# Side-chain replacements in a minibinder against a phage connector protein

The target was a phage gp6-like head-tail connector protein from Bacillota. Its largely helical binding site combined aliphatic side chains and tyrosines with several lysines.

Target sequence: MDLASGKITIQEVKDYLRIDYEDDDNYISDLIDVSDFYIDKAVGSAYKSLPAYEKIAILVQKKIIKDMYDERSTTVTDRTKQSIIVTTIFENLESAQWET

Starting 72-residue minibinder: SAELRRLRRRGKRAAKRFRKAIRGMKNPNIDTDQIERLVDLADKILDTFDTEEEYDAFLEAADAVVAEARAQ

Folding the sequences together gives this model.
Amino acid sequence: MDLASGKITIQEVKDYLRIDYEDDDNYISDLIDVSDFYIDKAVGSAYKSLPAYEKIAILVQKKIIKDMYDERSTTVTDRTKQSIIVTTIFENLESAQWET
Amino acid sequence: SAELRRLRRRGKRAAKRFRKAIRGMKNPNIDTDQIERLVDLADKILDTFDTEEEYDAFLEAADAVVAEARAQ
Repeated sequence: MDLASGKITIQEVKDYLRIDYEDDDNYISDLIDVSDFYIDKAVGSAYKSLPAYEKIAILVQKKIIKDMYDERSTTVTDRTKQSIIVTTIFENLESAQWET
Repeated sequence: SAELRRLRRRGKRAAKRFRKAIRGMKNPNIDTDQIERLVDLADKILDTFDTEEEYDAFLEAADAVVAEARAQ
């Protein structure tokens, strides 16, 4: 059984991040949920019924998760050097929080 | 640098072909506005890619969408 519903798995994320250990599995699960919520708020969910378009969404999700994961490892340094994708995520999450 | 700018331009052209393919779809059950927003989000993400691997993955996904749209 794969996740034919188009939801990315923790193992798929770990493969993308090149992580071989399980210490961050719960955190990665949280990042999957946050990124999924962000994409659904940004574009709606119609893409989930379209397999080829779902591939695009998963690529976007992987990039979002990678930037959030890397940002965790760099939060002790200089926040002004956060990637543009992390900044974009925060701006869009703030907008979704105030949605009309 | 110059190679990343070249790859970014290729990605932007792929996103444009993408949008054109979506607008040519004749499936009335698909909400094309939502799909177009997905393409717009992917287009913004292209500016954040820093590796050839990321651009290659986007180009592969974009080609798959164009091929599916042409099969319609």

All structures and effects on binding were computed, not measured. Each step modified the best design so far, called the reference. Residues belong to the binder unless assigned to the target.

## Isoleucine 45 to alanine

Ile45, in helix 2, lay against target Val60, Lys63 and Ile85. Introducing alanine had essentially no effect on predicted binding, and the reference stood. Ala45 only grazed target Val60, suggesting that the larger side chain contributed little.

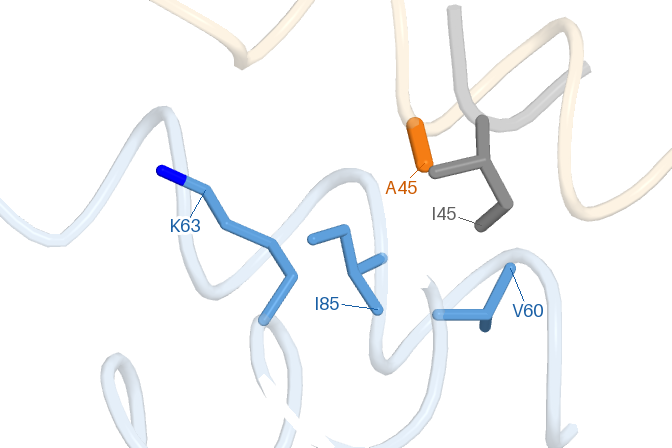
Isoleucine 45 (gray) to alanine (orange), with target Val60, Lys63 and Ile85 in blue. Dashes in these pictures mark polar contacts in a single prediction; a bond that most other predictions lack is treated as absent in the text.

## Leucine 38 to proline, aspartate 50 to asparagine

Leu38, in helix 2, nestled among target Val43, Tyr47, Tyr53, Ile56 and Ala57, while loop residue Asp50 brushed target Lys63. Predicted binding weakened relative to the reference. No reliable complex emerged. Proline probably disturbed the helix, although the replacements were not tested separately.

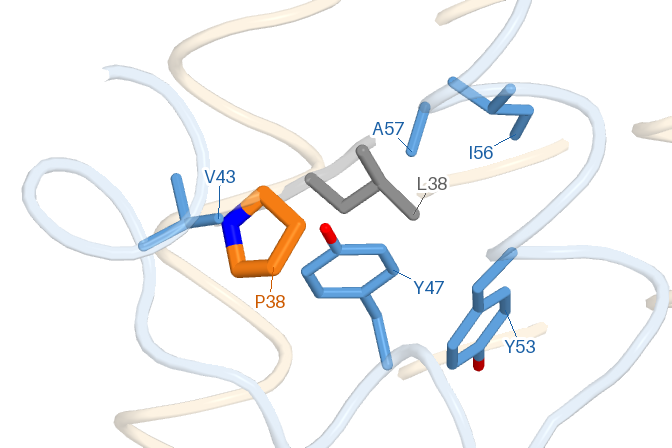
Leucine 38 to proline, with target Val43, Tyr47, Tyr53, Ile56 and Ala57.

## Glutamine 34 to isoleucine, phenylalanine 49 to glutamate

Gln34, in helix 2, hydrogen-bonded to the backbone of target Ser45 and Ala46; loop residue Phe49 rested against target Lys63. In the model, this variant bound less favorably than the reference. Its placement was uncertain, but losing either the amide's hydrogen bonds or the aromatic packing could have been responsible.

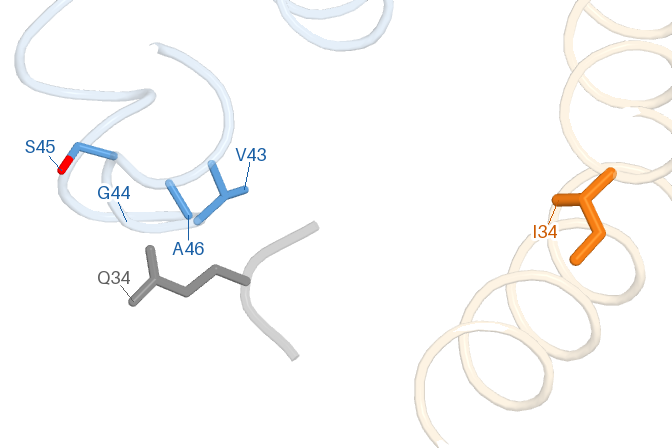
Glutamine 34 to isoleucine, overlaid on the earlier pose, with target Val43 through Ala46.

## Lysine 44 to arginine

Lys44, in helix 2, had no persistent target contact. Arginine left predicted binding about the same and was not retained. It preserved the charge and likewise found no steady partner.

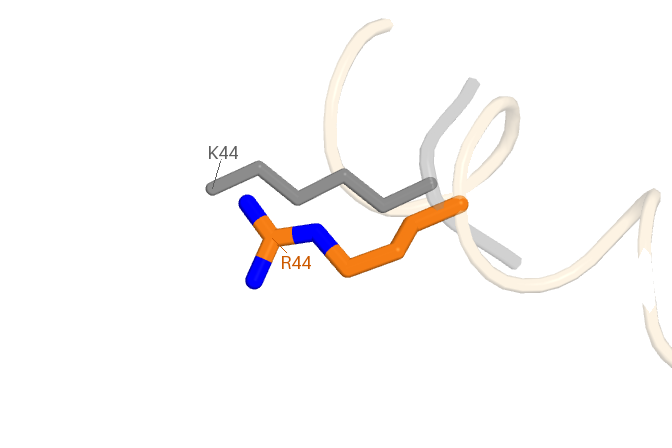
Lysine 44 to arginine, with no target residue near enough to draw.

## Phenylalanine 58 to methionine

Phe58, in helix 3, leaned on target Leu59. The prediction was weaker binding than the reference. The binder could not be placed reliably; a flexible chain may have substituted poorly for the rigid ring.

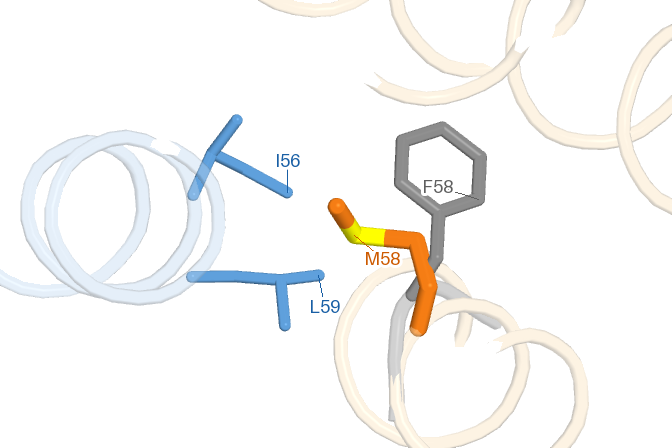
Phenylalanine 58 to methionine, overlaid on the earlier pose, with target Ile56 and Leu59.

## Valine 65 to phenylalanine

Val65, in helix 3, touched target Ala52 and Tyr53. The modelled variant bound about as favorably as the reference, which stood. Phe65 still met target Tyr53, and Lys44 gained a salt bridge to target Glu91, but Ile22 and Ile35 lost some packing. These changes may have cancelled out.

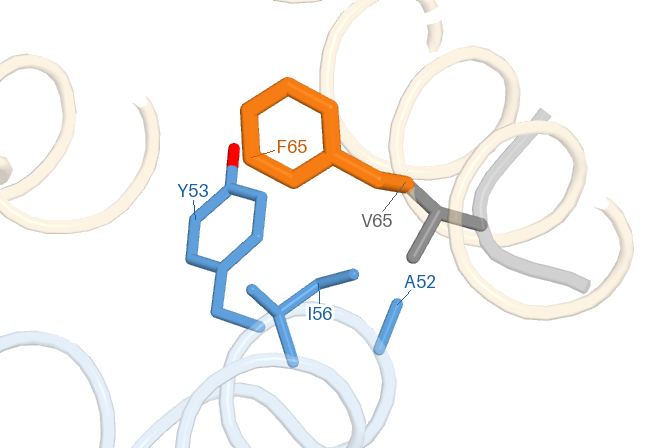
Valine 65 to phenylalanine, with target Ala52, Tyr53 and Ile56.

## Leucine 41 to tyrosine

Leu41, in helix 2, contacted target Val43 and Val60. Introducing tyrosine impaired predicted binding. The geometry remained unresolved, though a bulky, hydroxyl-bearing ring may have fitted this aliphatic patch poorly.

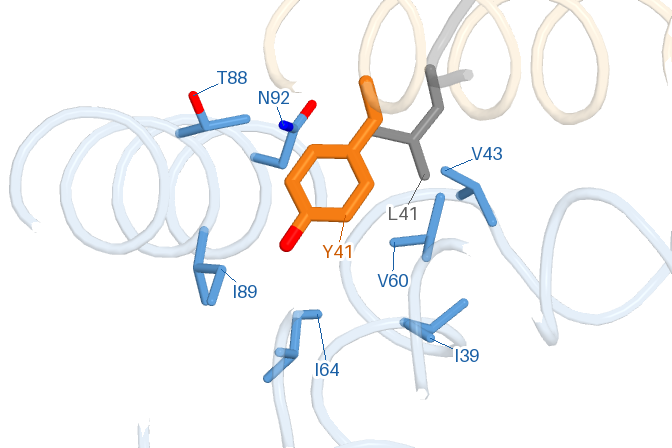
Leucine 41 to tyrosine, with target residues including Val43, Val60 and Ile89.

## Glutamine 34 to tyrosine, leucine 38 to valine

Gln34 bonded to the target backbone, and Leu38 reached the hydrophobic patch around target Tyr47. Computed binding weakened relative to the reference. No dependable structure resulted; the missing amide, valine's shorter reach, or both may have mattered.

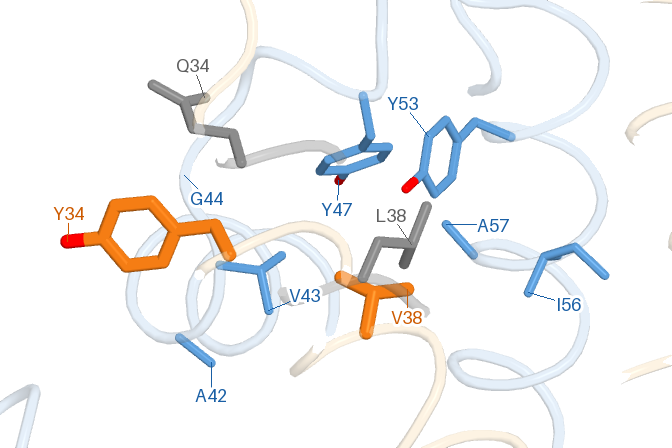
Glutamine 34 to tyrosine and leucine 38 to valine, with target residues including Val43, Tyr47 and Tyr53.

## Phenylalanine 58 to valine

Phe58 still adjoined target Leu59. The valine variant was predicted to bind less favorably than the reference. Its pose was uncertain, but as with methionine, hydrophobicity alone seemed insufficient to replace the ring.

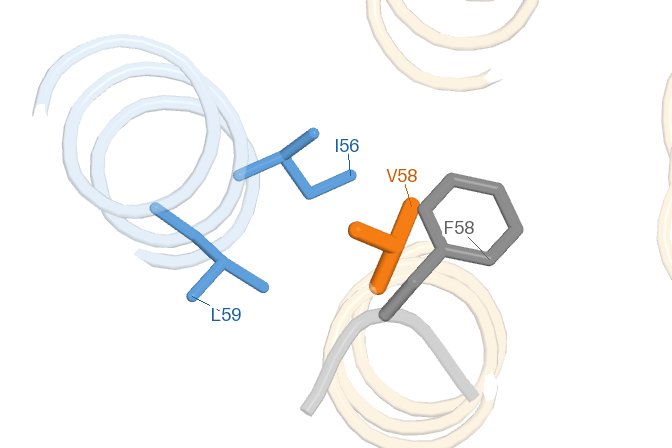
Phenylalanine 58 to valine, with target Ile56 and Leu59.

## Valine 65 to alanine

Val65 presented its branched side chain to target Ala52 and Tyr53. Introducing alanine greatly improved predicted binding, and this variant became the reference. Ala65 touched target Tyr53 and hydrogen-bonded to it through the binder backbone. Phe18 also reached that tyrosine, and Arg37 bonded to the backbone of target Ala42, although Phe58 left target Leu59. Small, helix-favoring alanine may have allowed closer seating than either valine or phenylalanine.

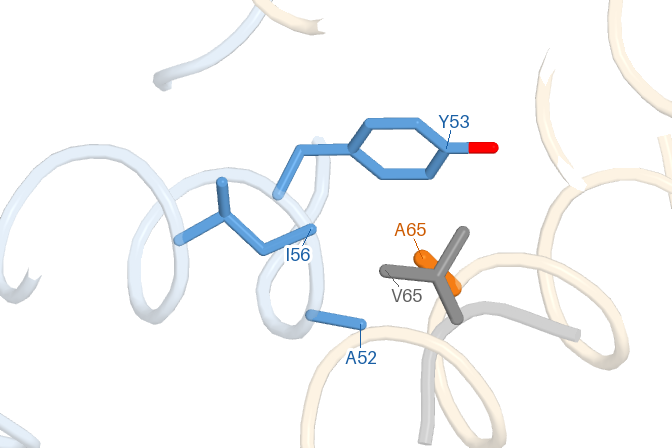
Valine 65 to alanine, with target Ala52, Tyr53 and Ile56.

## Isoleucine 35 to leucine, alanine 64 to glutamate

Ile35, in helix 2, sat among target Ala46, Tyr47, Leu50 and Tyr53; Ala64, in helix 3, scarcely reached target Ala52. Predicted binding improved, and both replacements entered the reference. Leu35 kept the same partners, Glu64 formed a salt bridge with target Lys55, and Leu41 gained target Tyr38. Charge pairing, leucine's shape, or both could have helped.

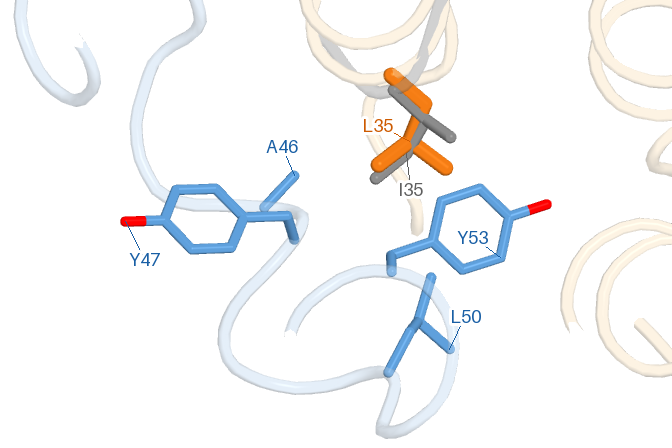
Isoleucine 35 to leucine, with target Ala46, Tyr47, Leu50 and Tyr53.

## Phenylalanine 58 to glutamine

Phe58 now rested on target Ile56. In the model, the variant bound far less favorably than the reference. Gln58 met target Tyr16 and Leu59 instead. Although Glu68 paired with target Lys55, Asp50 lost its salt bridge to target Lys63, and Glu54 approached the like-charged target Asp67. Since every replacement here fared worse, the ring plausibly helped position helix 3.

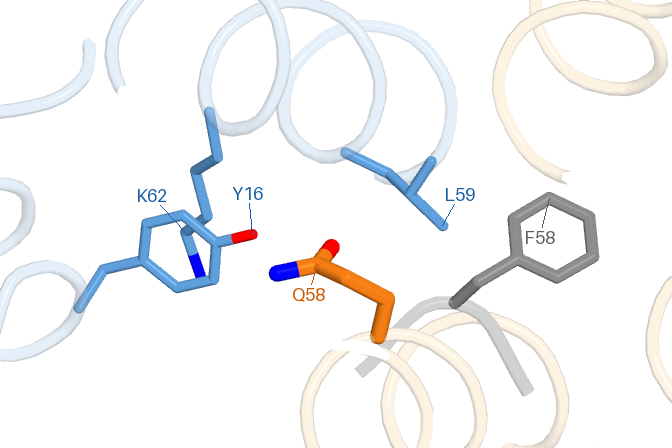
Phenylalanine 58 to glutamine, with the earlier binder overlaid on the new pose beside target Tyr16, Leu59 and Lys62.

## Leucine 35 to lysine, glutamate 54 to serine

Leu35 occupied the patch around target Tyr47. Glu54, in helix 3, hydrogen-bonded to target Tyr16 and formed a salt bridge with target Lys63. Together, the replacements severely impaired predicted binding. No trustworthy arrangement emerged, but a charge in a nonpolar patch and a lost ion pair were both plausible costs.

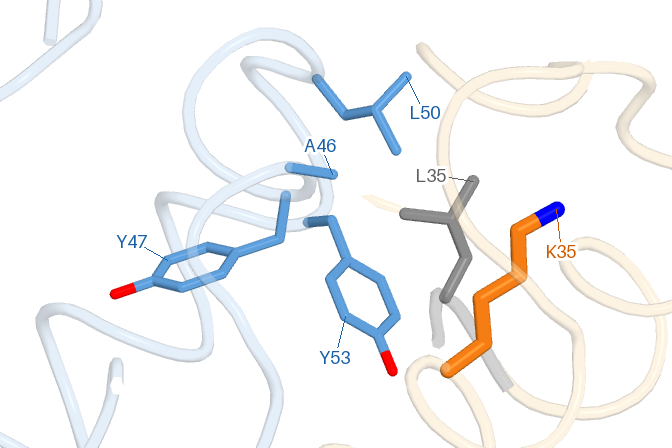
Leucine 35 to lysine, with target Ala46, Tyr47, Leu50 and Tyr53.

## Leucine 41 to valine, glutamate 68 to isoleucine

Leu41 touched target Tyr38, Val43 and Val60. Glu68, in helix 3, met target Leu50 and Tyr53 and bonded to the backbone of target Ala52. Computed binding was essentially unchanged, so the reference stayed. Val41 contacted target Val60 and Ile89, while Ile68 kept only target Tyr53. New packing by Lys44 and Thr48 may have offset the losses.

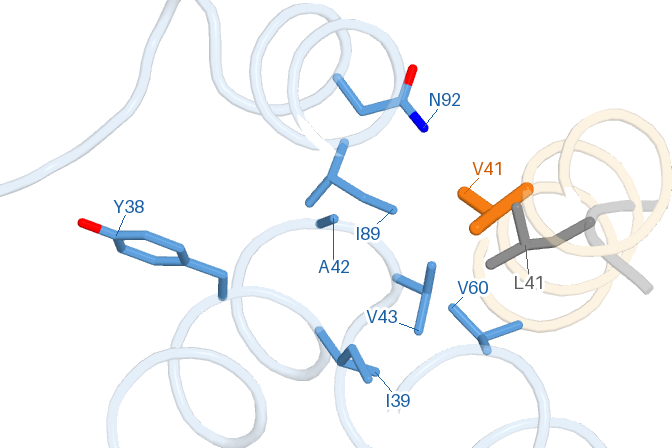
Leucine 41 to valine, with target residues including Tyr38, Val43, Val60 and Ile89.

## Leucine 35 to histidine

Leu35 lay among target Ala46, Tyr47, Leu50 and Tyr53. The modelled histidine variant bound less favorably than the reference. His35 lost target Tyr47, and Ala65 lost its hydrogen bond. A flat, polar ring probably matched this nonpolar surface less well.

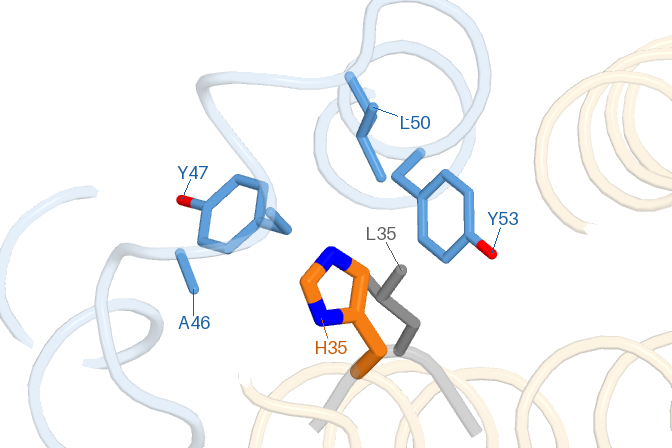
Leucine 35 to histidine, with target Ala46, Tyr47, Leu50 and Tyr53.

## Glutamine 34 to methionine

Besides bonding to the target backbone, Gln34 ran alongside target Val43, Gly44 and Ala46. Introducing methionine impaired predicted binding. Met34 retained only target Val43, and Arg37 also lost its hydrogen bond. Because methionine resembles glutamine in size, the missing amide was the likely cause.

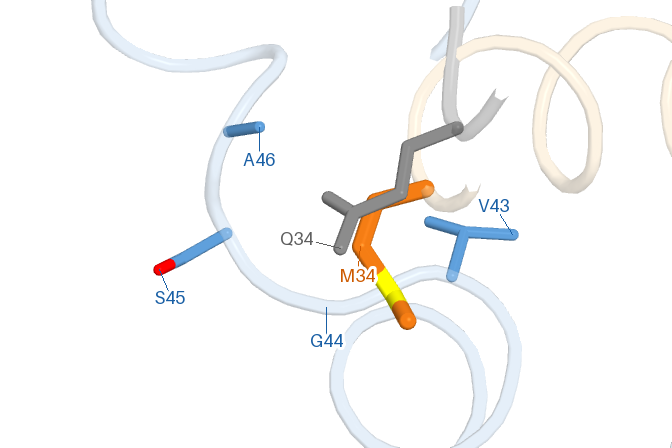
Glutamine 34 to methionine, with target Val43 through Ala46.

## Leucine 35 to serine

Leu35 spanned the target patch from Ala46 to Tyr53. The prediction was much weaker binding than the reference. Ser35 reached only target Tyr53, which lost its packing with Ile22 and Glu68 and its hydrogen bond to Ala65. Serine was probably too small and polar to fill the space.

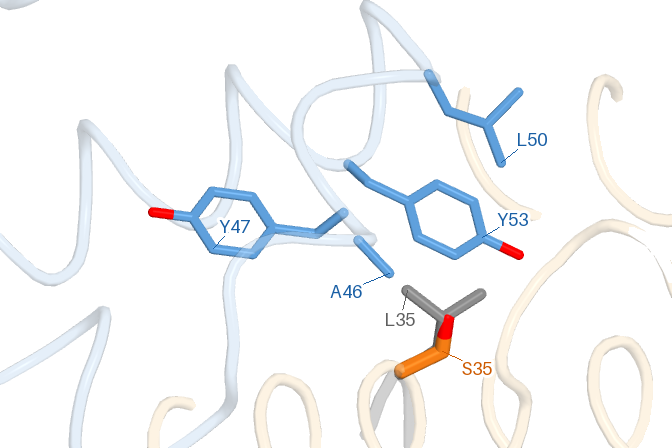
Leucine 35 to serine, with target Ala46, Tyr47, Leu50 and Tyr53.

## Phenylalanine 18 to methionine

Phe18, in helix 1, contacted target Tyr53 and Ile56. In the model, the variant bound more favorably and became the reference. Met18 kept only target Ile56, from which Phe58 and Ala61 withdrew, and Leu41 lost target Tyr38. These contacts did not explain the gain.

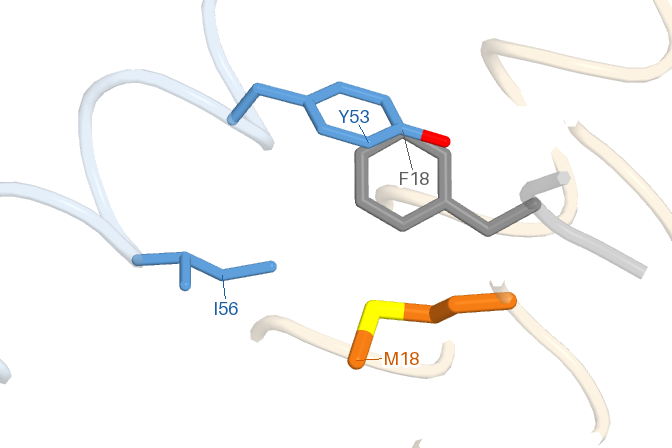
Phenylalanine 18 to methionine, with target Tyr53 and Ile56.

## The resulting design and the target's preferences

The best design combined Met18, Leu35, Glu64 and Ala65. Its interface was modelled with confidence, and its predicted binding was far better than that of the starting design.

Final sequence: SAELRRLRRRGKRAAKRMRKAIRGMKNPNIDTDQLERLVDLADKILDTFDTEEEYDAFLEAADEAVAEARAQ

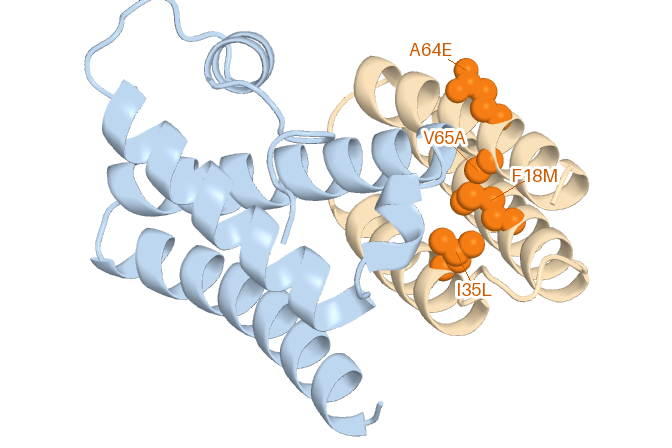
The final complex, with the target pale blue, the binder pale orange and the replaced side chains as orange spheres.

The predictions favored an interface built on helix 2: leucines at 35 and 38 against the patch around target Tyr47 and Tyr53, an aliphatic residue at 41, and glutamine at 34 to bond with the target backbone. Elsewhere they preferred a small alanine at 65, methionine over phenylalanine at 18, and phenylalanine at 58, even though that ring ended without a steady target contact. Acidic residues complemented the target's lysines, Asp50 and Glu54 pairing with Lys63 and Glu64 with Lys55, although none was tested alone.

Positions 44 and 45 tolerated the replacements tried. The predictions disfavored polar residues at 35, tyrosine at 41, and loss of the amide at 34 or the ring at 58. Lysine at 35 and proline or valine at 38 also appeared unfavorable, but only on the evidence of paired replacements.